Designing an antibody Fv against a Brevibacillus WYL domain-containing protein

The surface covered by the antibody fragment (Fv) on this WYL domain-containing protein from Brevibacillus consisted mostly of beta strands and their connecting loops. It was rich in arginine and lysine, with an aspartate-bearing turn to one side. Every structure and outcome described here came from computation, and no binding was measured.

Target sequence: MQRDLQRFFVRNQLVEIIYMDQNGQISKRMIRLLAITGDTVKAYCFTRKAKRHFVIDRILAAVPATQDQSSAAM

Starting Fv: VH: EVKLVESGGGLVQPGGSLKLSCAASGITLSKYFMSWVRQTPEKRLEWVAYIGPSGSDKYYPDTVKGRFTISRDNAKNSLYLQMSSLRSEDTAMYYCARINPEGPSDSGSDVWGAGTTVTVSS VL: DIQMTQSPSSLSASLGGKVTITCKASQDVGNNLAWYQHKPGKGPRLLIQYVSDLAPDIPSRFTGSGSGRDYSFSISNLEPEDIAIYYCLQDDDLFTFGGGTQLEIK

Computed backbone of the complex, before any changes:
Amino acid sequence: MQRDLQRFFVRNQLVEIIYMDQNGQISKRMIRLLAITGDTVKAYCFTRKAKRHFVIDRILAAVPATQDQSSAAM
Amino acid sequence: EVKLVESGGGLVQPGGSLKLSCAASGITLSKYFMSWVRQTPEKRLEWVAYIGPSGSDKYYPDTVKGRFTISRDNAKNSLYLQMSSLRSEDTAMYYCARINPEGPSDSGSDVWGAGTTVTVSS
Amino acid sequence: DIQMTQSPSSLSASLGGKVTITCKASQDVGNNLAWYQHKPGKGPRLLIQYVSDLAPDIPSRFTGSGSGRDYSFSISNLEPEDIAIYYCLQDDDLFTFGGGTQLEIK
């Protein structure tokens, strides 16, 4: 996971993640990575339209998004 | 019920040191970013430290960087603030807080303790 | 460092009235803007996050708006329990609270 996120960050790729919150609720998020530090990432979350931190261990899956923004409307 | 209880405040001389503790119950701290926030006698709120879930990521404002150290012991479900080289401007009520990273719908609202008082006086 | 300029520093208003508090950021903080209520003897209470989203169990008479650098917070139909200090908070880059606004009910 961390290696994939670092690759996406270096390439400035939009990323679609499957994220599990503290209550075990799973959600799909479109994010732009801003920093990777320790066991966390800082990213712009398109769902919240805000910057926030994500815990890497709670990222269940991560894939690059296309440059076409039509795929970000999930 | 989620509860945060601060302790370890007191009266200390300038240049002195103090360690604050925060005990949590009803939540597993190892899942969250945790913060220390203080309220000054002038009623200003100031963020003083922020720590990631594992304890490896630590953040401070310039006002306390190099003097304060945030830490956590996840086995004890506890958060700490080691304060050194204390100054009169560090006099405040210190709060332990969990700031919700997902917003209220994902993990509930913020959790704050009632605070512990630190007085730095010659 | 992002600075938050909150005004006014104090307010006095009548029961059932409406008040508005403003915060200006030193740079664009987008949706990374929250509003807190603080009463003596308790920790701060989150009222609004993401500019306008009410926290759980917060009544709709609390409202927030703004974008970029300029943000507003209003309380309508003022009640006695609204006597408190109110703060904005940016979390776009670390954390900065506004200077606070003391609300009194006359």

Numbering runs sequentially along each chain rather than following an antibody scheme. Binder residues are marked heavy-chain or light-chain, and unmarked residues belong to the target. Each round mutated the template, meaning the best design so far, and was compared with it.

Initially, heavy-chain CDR-H2 lay against the T37 to T40 turn, heavy-chain F33 rested on T40 and H53, and heavy-chain CDR-H3 presented acids to R29, R48 and R52. The light chain covered R48 to K51.

1. With heavy-chain D57T and E102D, the predicted interaction with the target benefited. Heavy-chain D57 had sat close to D39, where like charges would repel. The neutral threonine instead hydrogen-bonded to D39 and the T37 backbone. Heavy-chain D102, shorter than the glutamate, gave up contacts with Y19 and R48 but kept the salt bridge to R52 and added one to R58. Either change could have helped, and both entered the template.

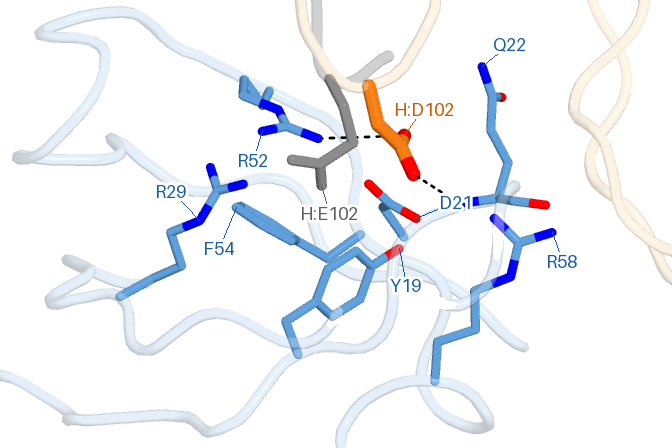
Heavy-chain E102D near Y19, R52 and R58, with the old side chain in gray, the new one in orange and target residues in blue. Throughout, dashed lines are the polar contacts of just the one model drawn; the description keeps to bonds found in a majority of the models.

2. Modeling suggested that heavy-chain D102E and G108R with light-chain N32Y greatly loosened binding. No reliable pose emerged. The mutations lengthened the acid that bridged R52 and R58, brought positive charge toward a basic surface, and put a large ring where light-chain N32 had bonded to the K51 backbone. Since the starting design had accommodated the glutamate, that reversion alone seemed an unlikely explanation.

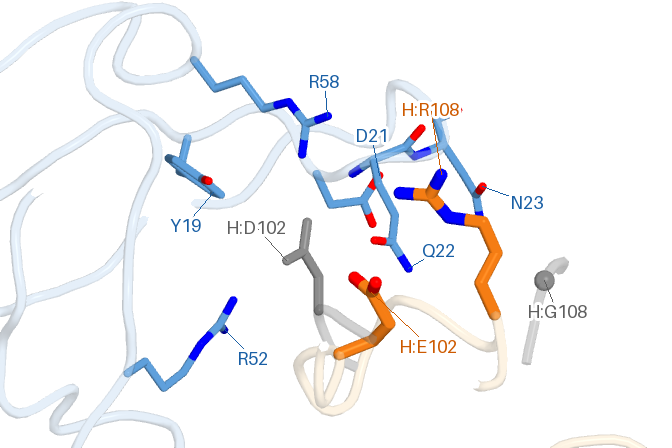
Heavy-chain D102E and G108R, laid onto the template's pose, with Q22, R52 and R58.

3. When the binder took on heavy-chain S56K, P101L and P104G, its predicted engagement was enhanced. The lysine lay against D39, replacing the serine's hydrogen bond with a complementary charge. The prolines had made little contact, but now heavy-chain L101 and G103 paired backbone to backbone with H53, and heavy-chain D102 bonded to Y19. Proline lacks an amide hydrogen and restricts the backbone, so its removal plausibly let the loop settle against this strand. All three mutations were carried forward.

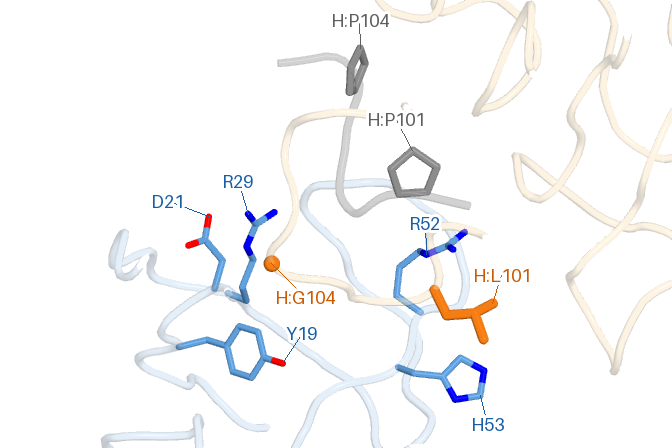
Heavy-chain P104G and P101L near Y19, R29 and H53, with the old binder laid onto the new pose.

4. The variant with heavy-chain D102G and light-chain N31S and Y50N had far lower predicted affinity than the template. Glycine made backbone bonds with H53 but lost the aspartate's links to Y19 and R58. Light-chain S31 still bonded to the K49 backbone, while light-chain N50 traded the ring's packing on R48, A50 and R52 for a hydrogen bond to R52. The new bonds apparently could not replace the lost charge and packing.

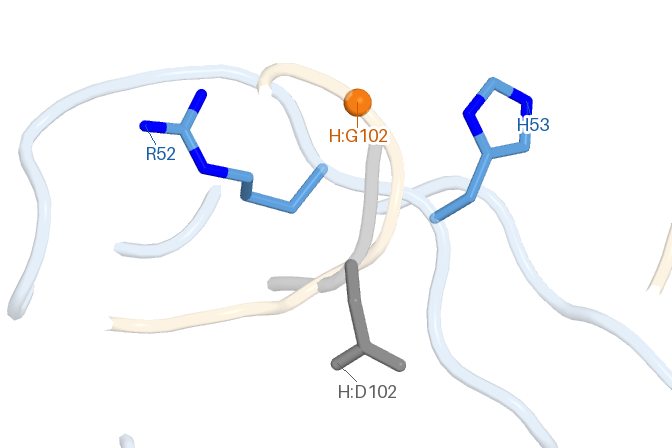
Heavy-chain D102G beside R52 and H53, with the old binder laid onto the new pose.

5. The mutations heavy-chain D102A and light-chain N32K sharply reduced predicted affinity, leaving no trustworthy pose. Alanine could not reproduce the aspartate's bonds to Y19 and R58, and lysine put a positive charge where the asparagine had nestled against A50 and K51. Both were plausible liabilities on a basic surface.

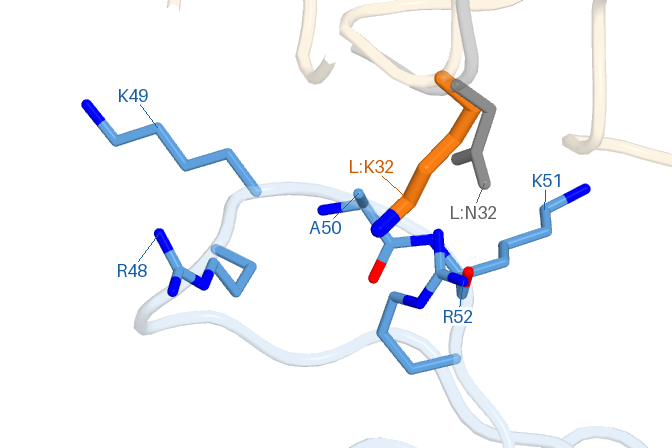
Light-chain N32K, laid onto the template's pose, with residues R48 to R52.

6. With heavy-chain P53T and light-chain Y50W, the modeled interaction suffered badly. The proline had rested on V55, which threonine only grazed, and heavy-chain T57 lost its bond to T40. Tryptophan still covered R48 and R52 but no longer A50. These modest contact changes did not fully explain so large a drop.

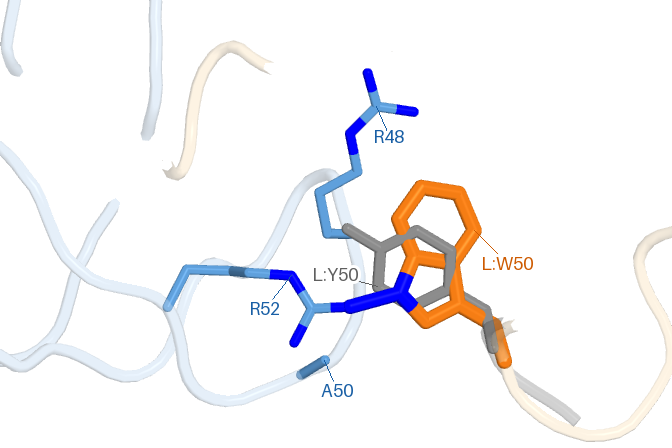
Light-chain Y50W beside R48, A50 and R52.

7. The modeled complex suggested that heavy-chain L101Y with light-chain N32Q loosened binding. Both larger residues kept their predecessors' contacts, the tyrosine with H53 and the glutamine with A50 and K51. Elsewhere, a salt bridge from light-chain D91 to R52 disappeared while hydrogen bonds to Q22 and H53 appeared, so the contacts offered no clear cause.

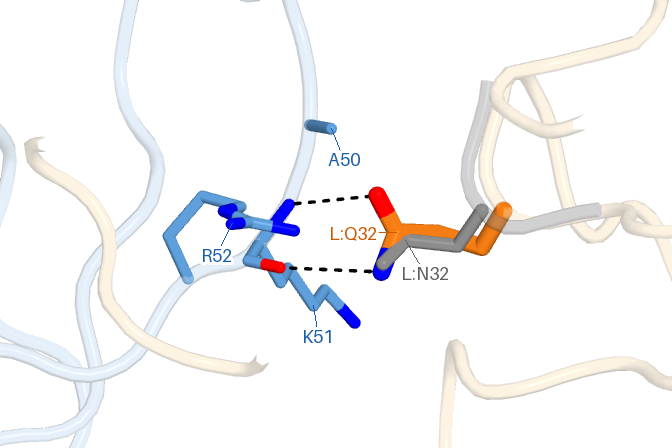
Light-chain N32Q beside A50, K51 and R52.

8. Once the binder carried heavy-chain Y32Q, T57R and G103E, its expected engagement was severely impaired. Glutamine scarcely reached Q22, where the tyrosine had packed. Arginine lost the threonine's hydrogen bonds around T37, D39 and T40, suggesting that fit mattered more there than an opposite charge. Glutamate lay against D21 and Q22, without the glycine's backbone pairing to H53, and heavy-chain D102 lost its bond to Y19.

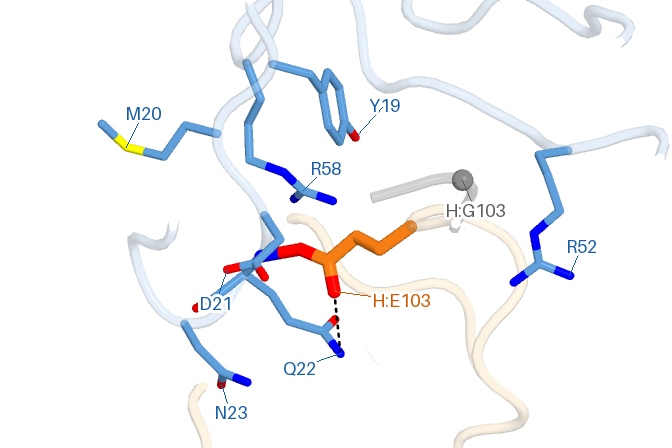
Heavy-chain G103E among Y19, D21, Q22 and R52.

9. For heavy-chain G52S with Y59V, predicted affinity was higher than the template's. Serine added a hydrogen bond to D39 where glycine had made no lasting contact, while valine gave up the tyrosine's packing on T37. Heavy-chain Y50 and N100 gained bonds to H53 and Q22 respectively, although heavy-chain T57 lost its bond to T40. A small hydroxyl donor suited the D39 carboxylate, but its effect was not tested alone. Both mutations joined the template.

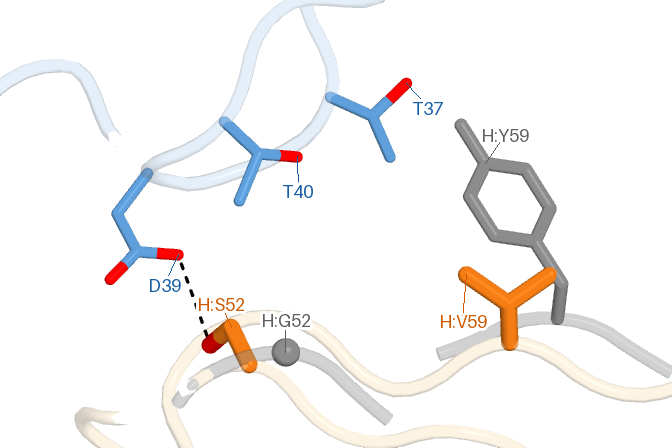
Heavy-chain Y59V and G52S beside T37, D39 and T40.

10. The pair heavy-chain S54H and G103E reduced predicted affinity. Histidine lost the serine's hydrogen bond to D39. This time the glutamate kept the backbone pairing with H53 and formed salt bridges with R29, R48 and R52, but heavy-chain N100 and D102 lost their bonds to Q22 and Y19 respectively. Attractive new charge pairs apparently did not offset the losses.

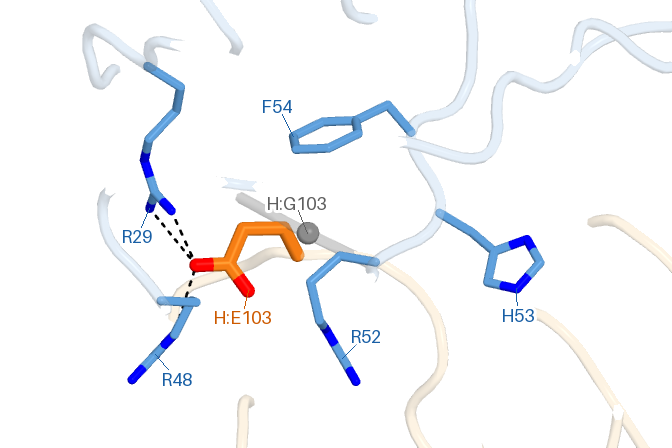
Heavy-chain G103E among R29, R48, R52 and H53.

11. With heavy-chain T57I and G103S and light-chain N31K, the computed interaction suffered greatly, and the Fv found no dependable placement. Isoleucine lacked the hydroxyl that threonine offered the D39 turn. Serine added a side chain where glycine had lain close to R29 and H53, and lysine replaced a bond to the K49 backbone with possible charge repulsion. Their separate effects were unknown.

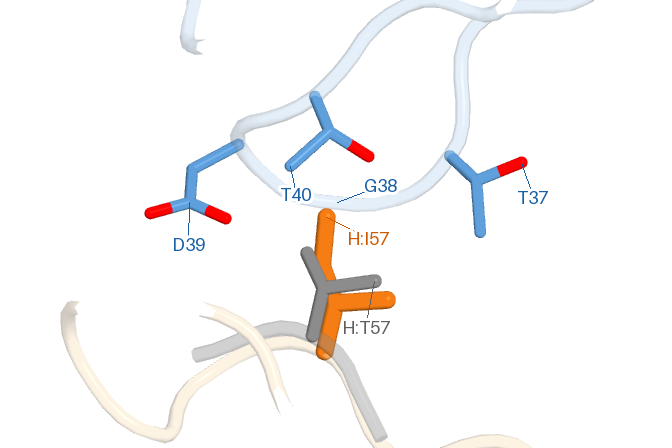
Heavy-chain T57I, laid onto the template's pose, with residues T37 to T40.

12. Modeling indicated that heavy-chain S52F with G104D loosened binding considerably. Phenylalanine gave up the serine's bond to D39 and pressed on T40, which heavy-chain F33 no longer contacted. Aspartate replaced the glycine's backbone bond to R29 with a salt bridge, while bonds from heavy-chain K31 to R58 and heavy-chain Y50 to H53 vanished. The bulky ring may have displaced its neighbors.

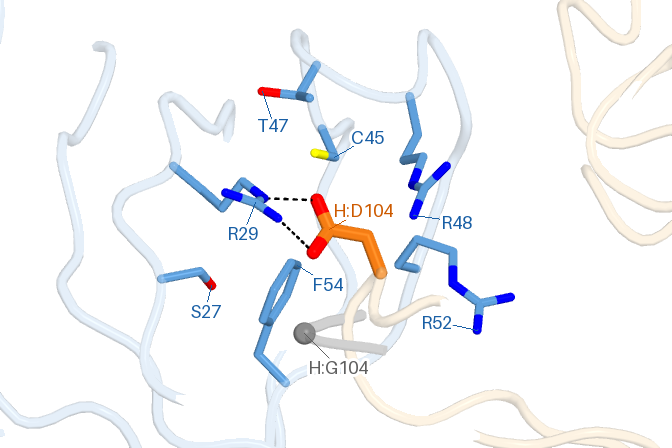
Heavy-chain G104D near R29, R48 and R52.

13. When the binder took on heavy-chain F33Y and G104N, its predicted engagement was impaired. Tyrosine kept the phenylalanine's packing on T40, H53 and V55. Asparagine exchanged the glycine's backbone bond for side-chain bonds to S27 and R29, and heavy-chain Y50 lost its bond to H53. The contacts left the cause unclear, though a poorly accommodated hydroxyl or a stiffer loop could have contributed.

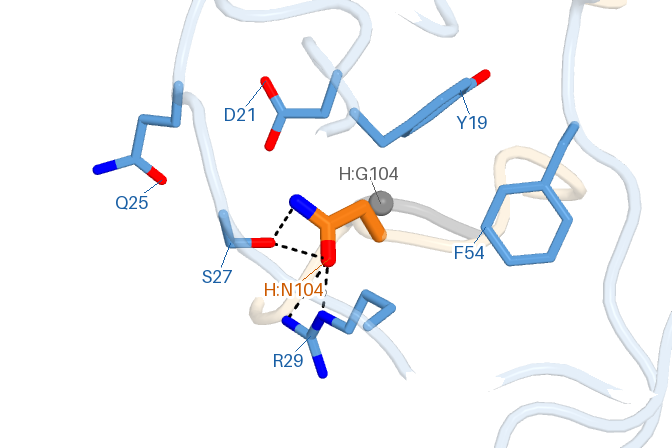
Heavy-chain G104N among Y19, D21, S27 and R29.

14. The variant with heavy-chain S52H and N100R and light-chain Y50H had much lower expected affinity than the template. Heavy-chain H52 bonded to T40 instead of D39, and arginine left the asparagine's partners, Q22 and R52, for H53. Light-chain H50 merely brushed R52, losing the tyrosine's broad packing. Heavy-chain F33 and P53 both came off V55, again suggesting that a ring at heavy-chain position 52 disturbed its surroundings.

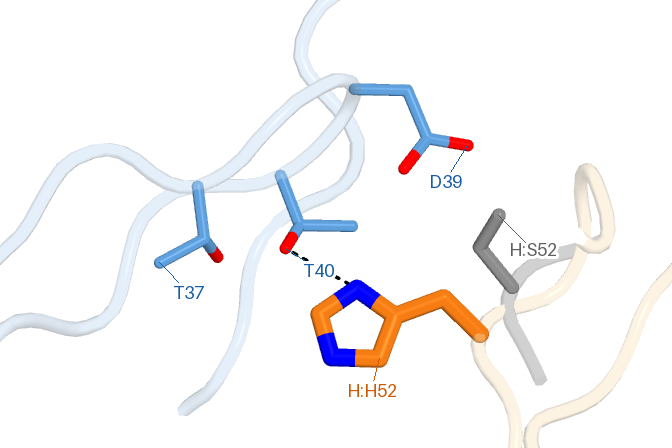
Heavy-chain S52H beside T37, D39 and T40.

15. The mutations heavy-chain T57D and light-chain N32A reduced predicted affinity. The restored aspartate bonded to G38 and T40 but again put negative charge beside D39, where threonine had donated a hydrogen bond. Alanine lost the asparagine's packing and its bond to the K51 backbone. The result agreed with the repulsion inferred in round 1, without isolating it.

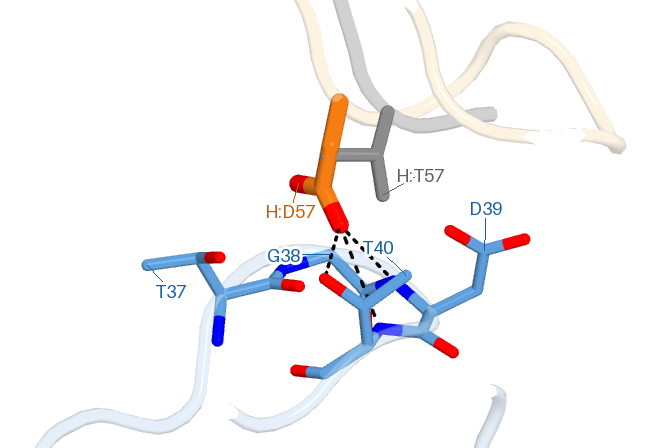
Heavy-chain T57D beside T37, G38, D39 and T40.

16. With heavy-chain F33Q, D102P and S105T, the predicted interaction suffered severely, and no convincing pose remained. Glutamine removed the aromatic ring lying on T40, H53 and V55. Proline removed the carboxylate serving Y19 and R58 and would have constrained the loop. Heavy-chain S105 had been only lightly engaged, making its replacement the least likely cause.

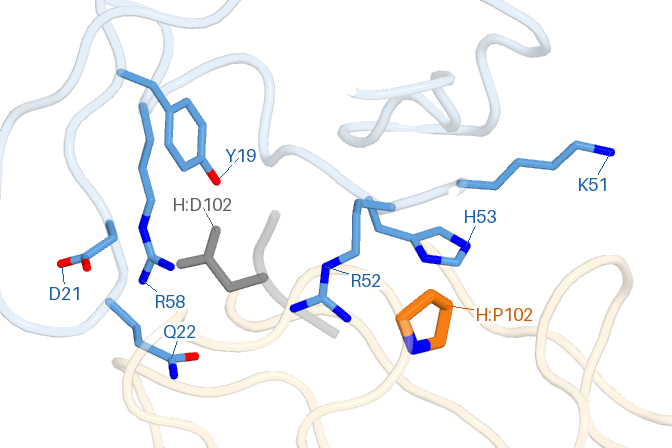
Heavy-chain D102P, laid onto the template's pose, with Y19, Q22, R52 and R58.

17. The modeled complex suggested that heavy-chain Y32K with light-chain N32S loosened binding. Lysine still lay against Q22 but lacked the tyrosine's hydrogen bond to N23. Serine, shorter than asparagine, hardly reached A50 and K51 and lost the bond to the K51 backbone. Each residue seemed a poorer geometric match than the one it replaced.

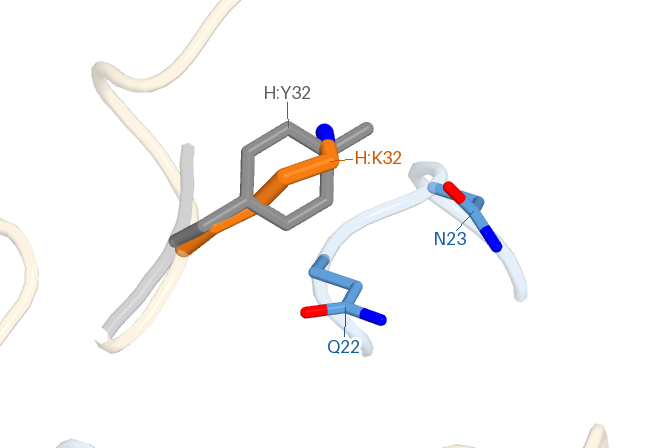
Heavy-chain Y32K beside Q22 and N23.

The best design was the template from round 9, carrying heavy-chain G52S, S56K, D57T, Y59V, P101L, E102D and P104G. Its predicted binding was far better than the starting design's, and its interface was modeled with confidence.

Final Fv: VH: EVKLVESGGGLVQPGGSLKLSCAASGITLSKYFMSWVRQTPEKRLEWVAYISPSGKTKVYPDTVKGRFTISRDNAKNSLYLQMSSLRSEDTAMYYCARINLDGGSDSGSDVWGAGTTVTVSS VL: DIQMTQSPSSLSASLGGKVTITCKASQDVGNNLAWYQHKPGKGPRLLIQYVSDLAPDIPSRFTGSGSGRDYSFSISNLEPEDIAIYYCLQDDDLFTFGGGTQLEIK

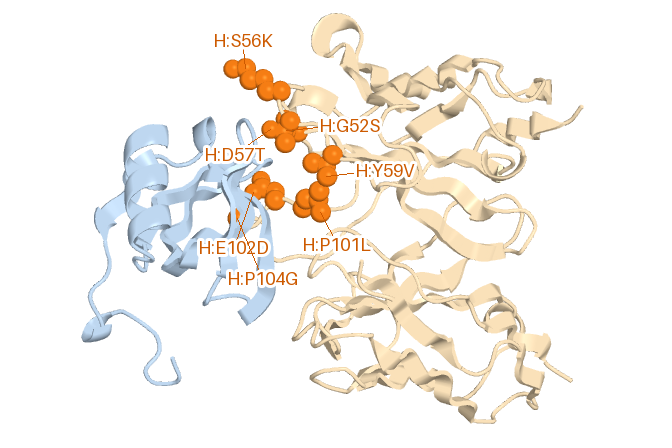
The final complex, with the target in pale blue, the binder in pale orange and side chains that differ from the start as orange spheres.

Because every round combined mutations, the preferences at individual positions remained inferences. Around D39, the predictions favored small hydroxyl donors at heavy-chain positions 52, 54 and 57, with lysine at 56. Across T40, H53 and V55, they favored nonpolar packing from heavy-chain F33 and P53. In CDR-H3, they favored aspartate at heavy-chain position 102, serving Y19 and R58, with leucine at 101 and glycines at 103 and 104 letting the backbone meet H53 and R29. Heavy-chain Y32 and N100 supplied polar partners for Q22 and N23. Along R48 to R52, the favored residues were light-chain Y50 for packing and light-chain N31 and N32 for backbone hydrogen bonds, supported by salt bridges from light-chain D53 and D92.

The predictions disfavored an acid beside D39, bulky side chains at heavy-chain positions 52 and 57, prolines at heavy-chain positions 101, 102 and 104, and new positive charges near the basic stretch. Even on this basic surface, they favored keeping the CDR-H3 glycines over adding acids for extra salt bridges.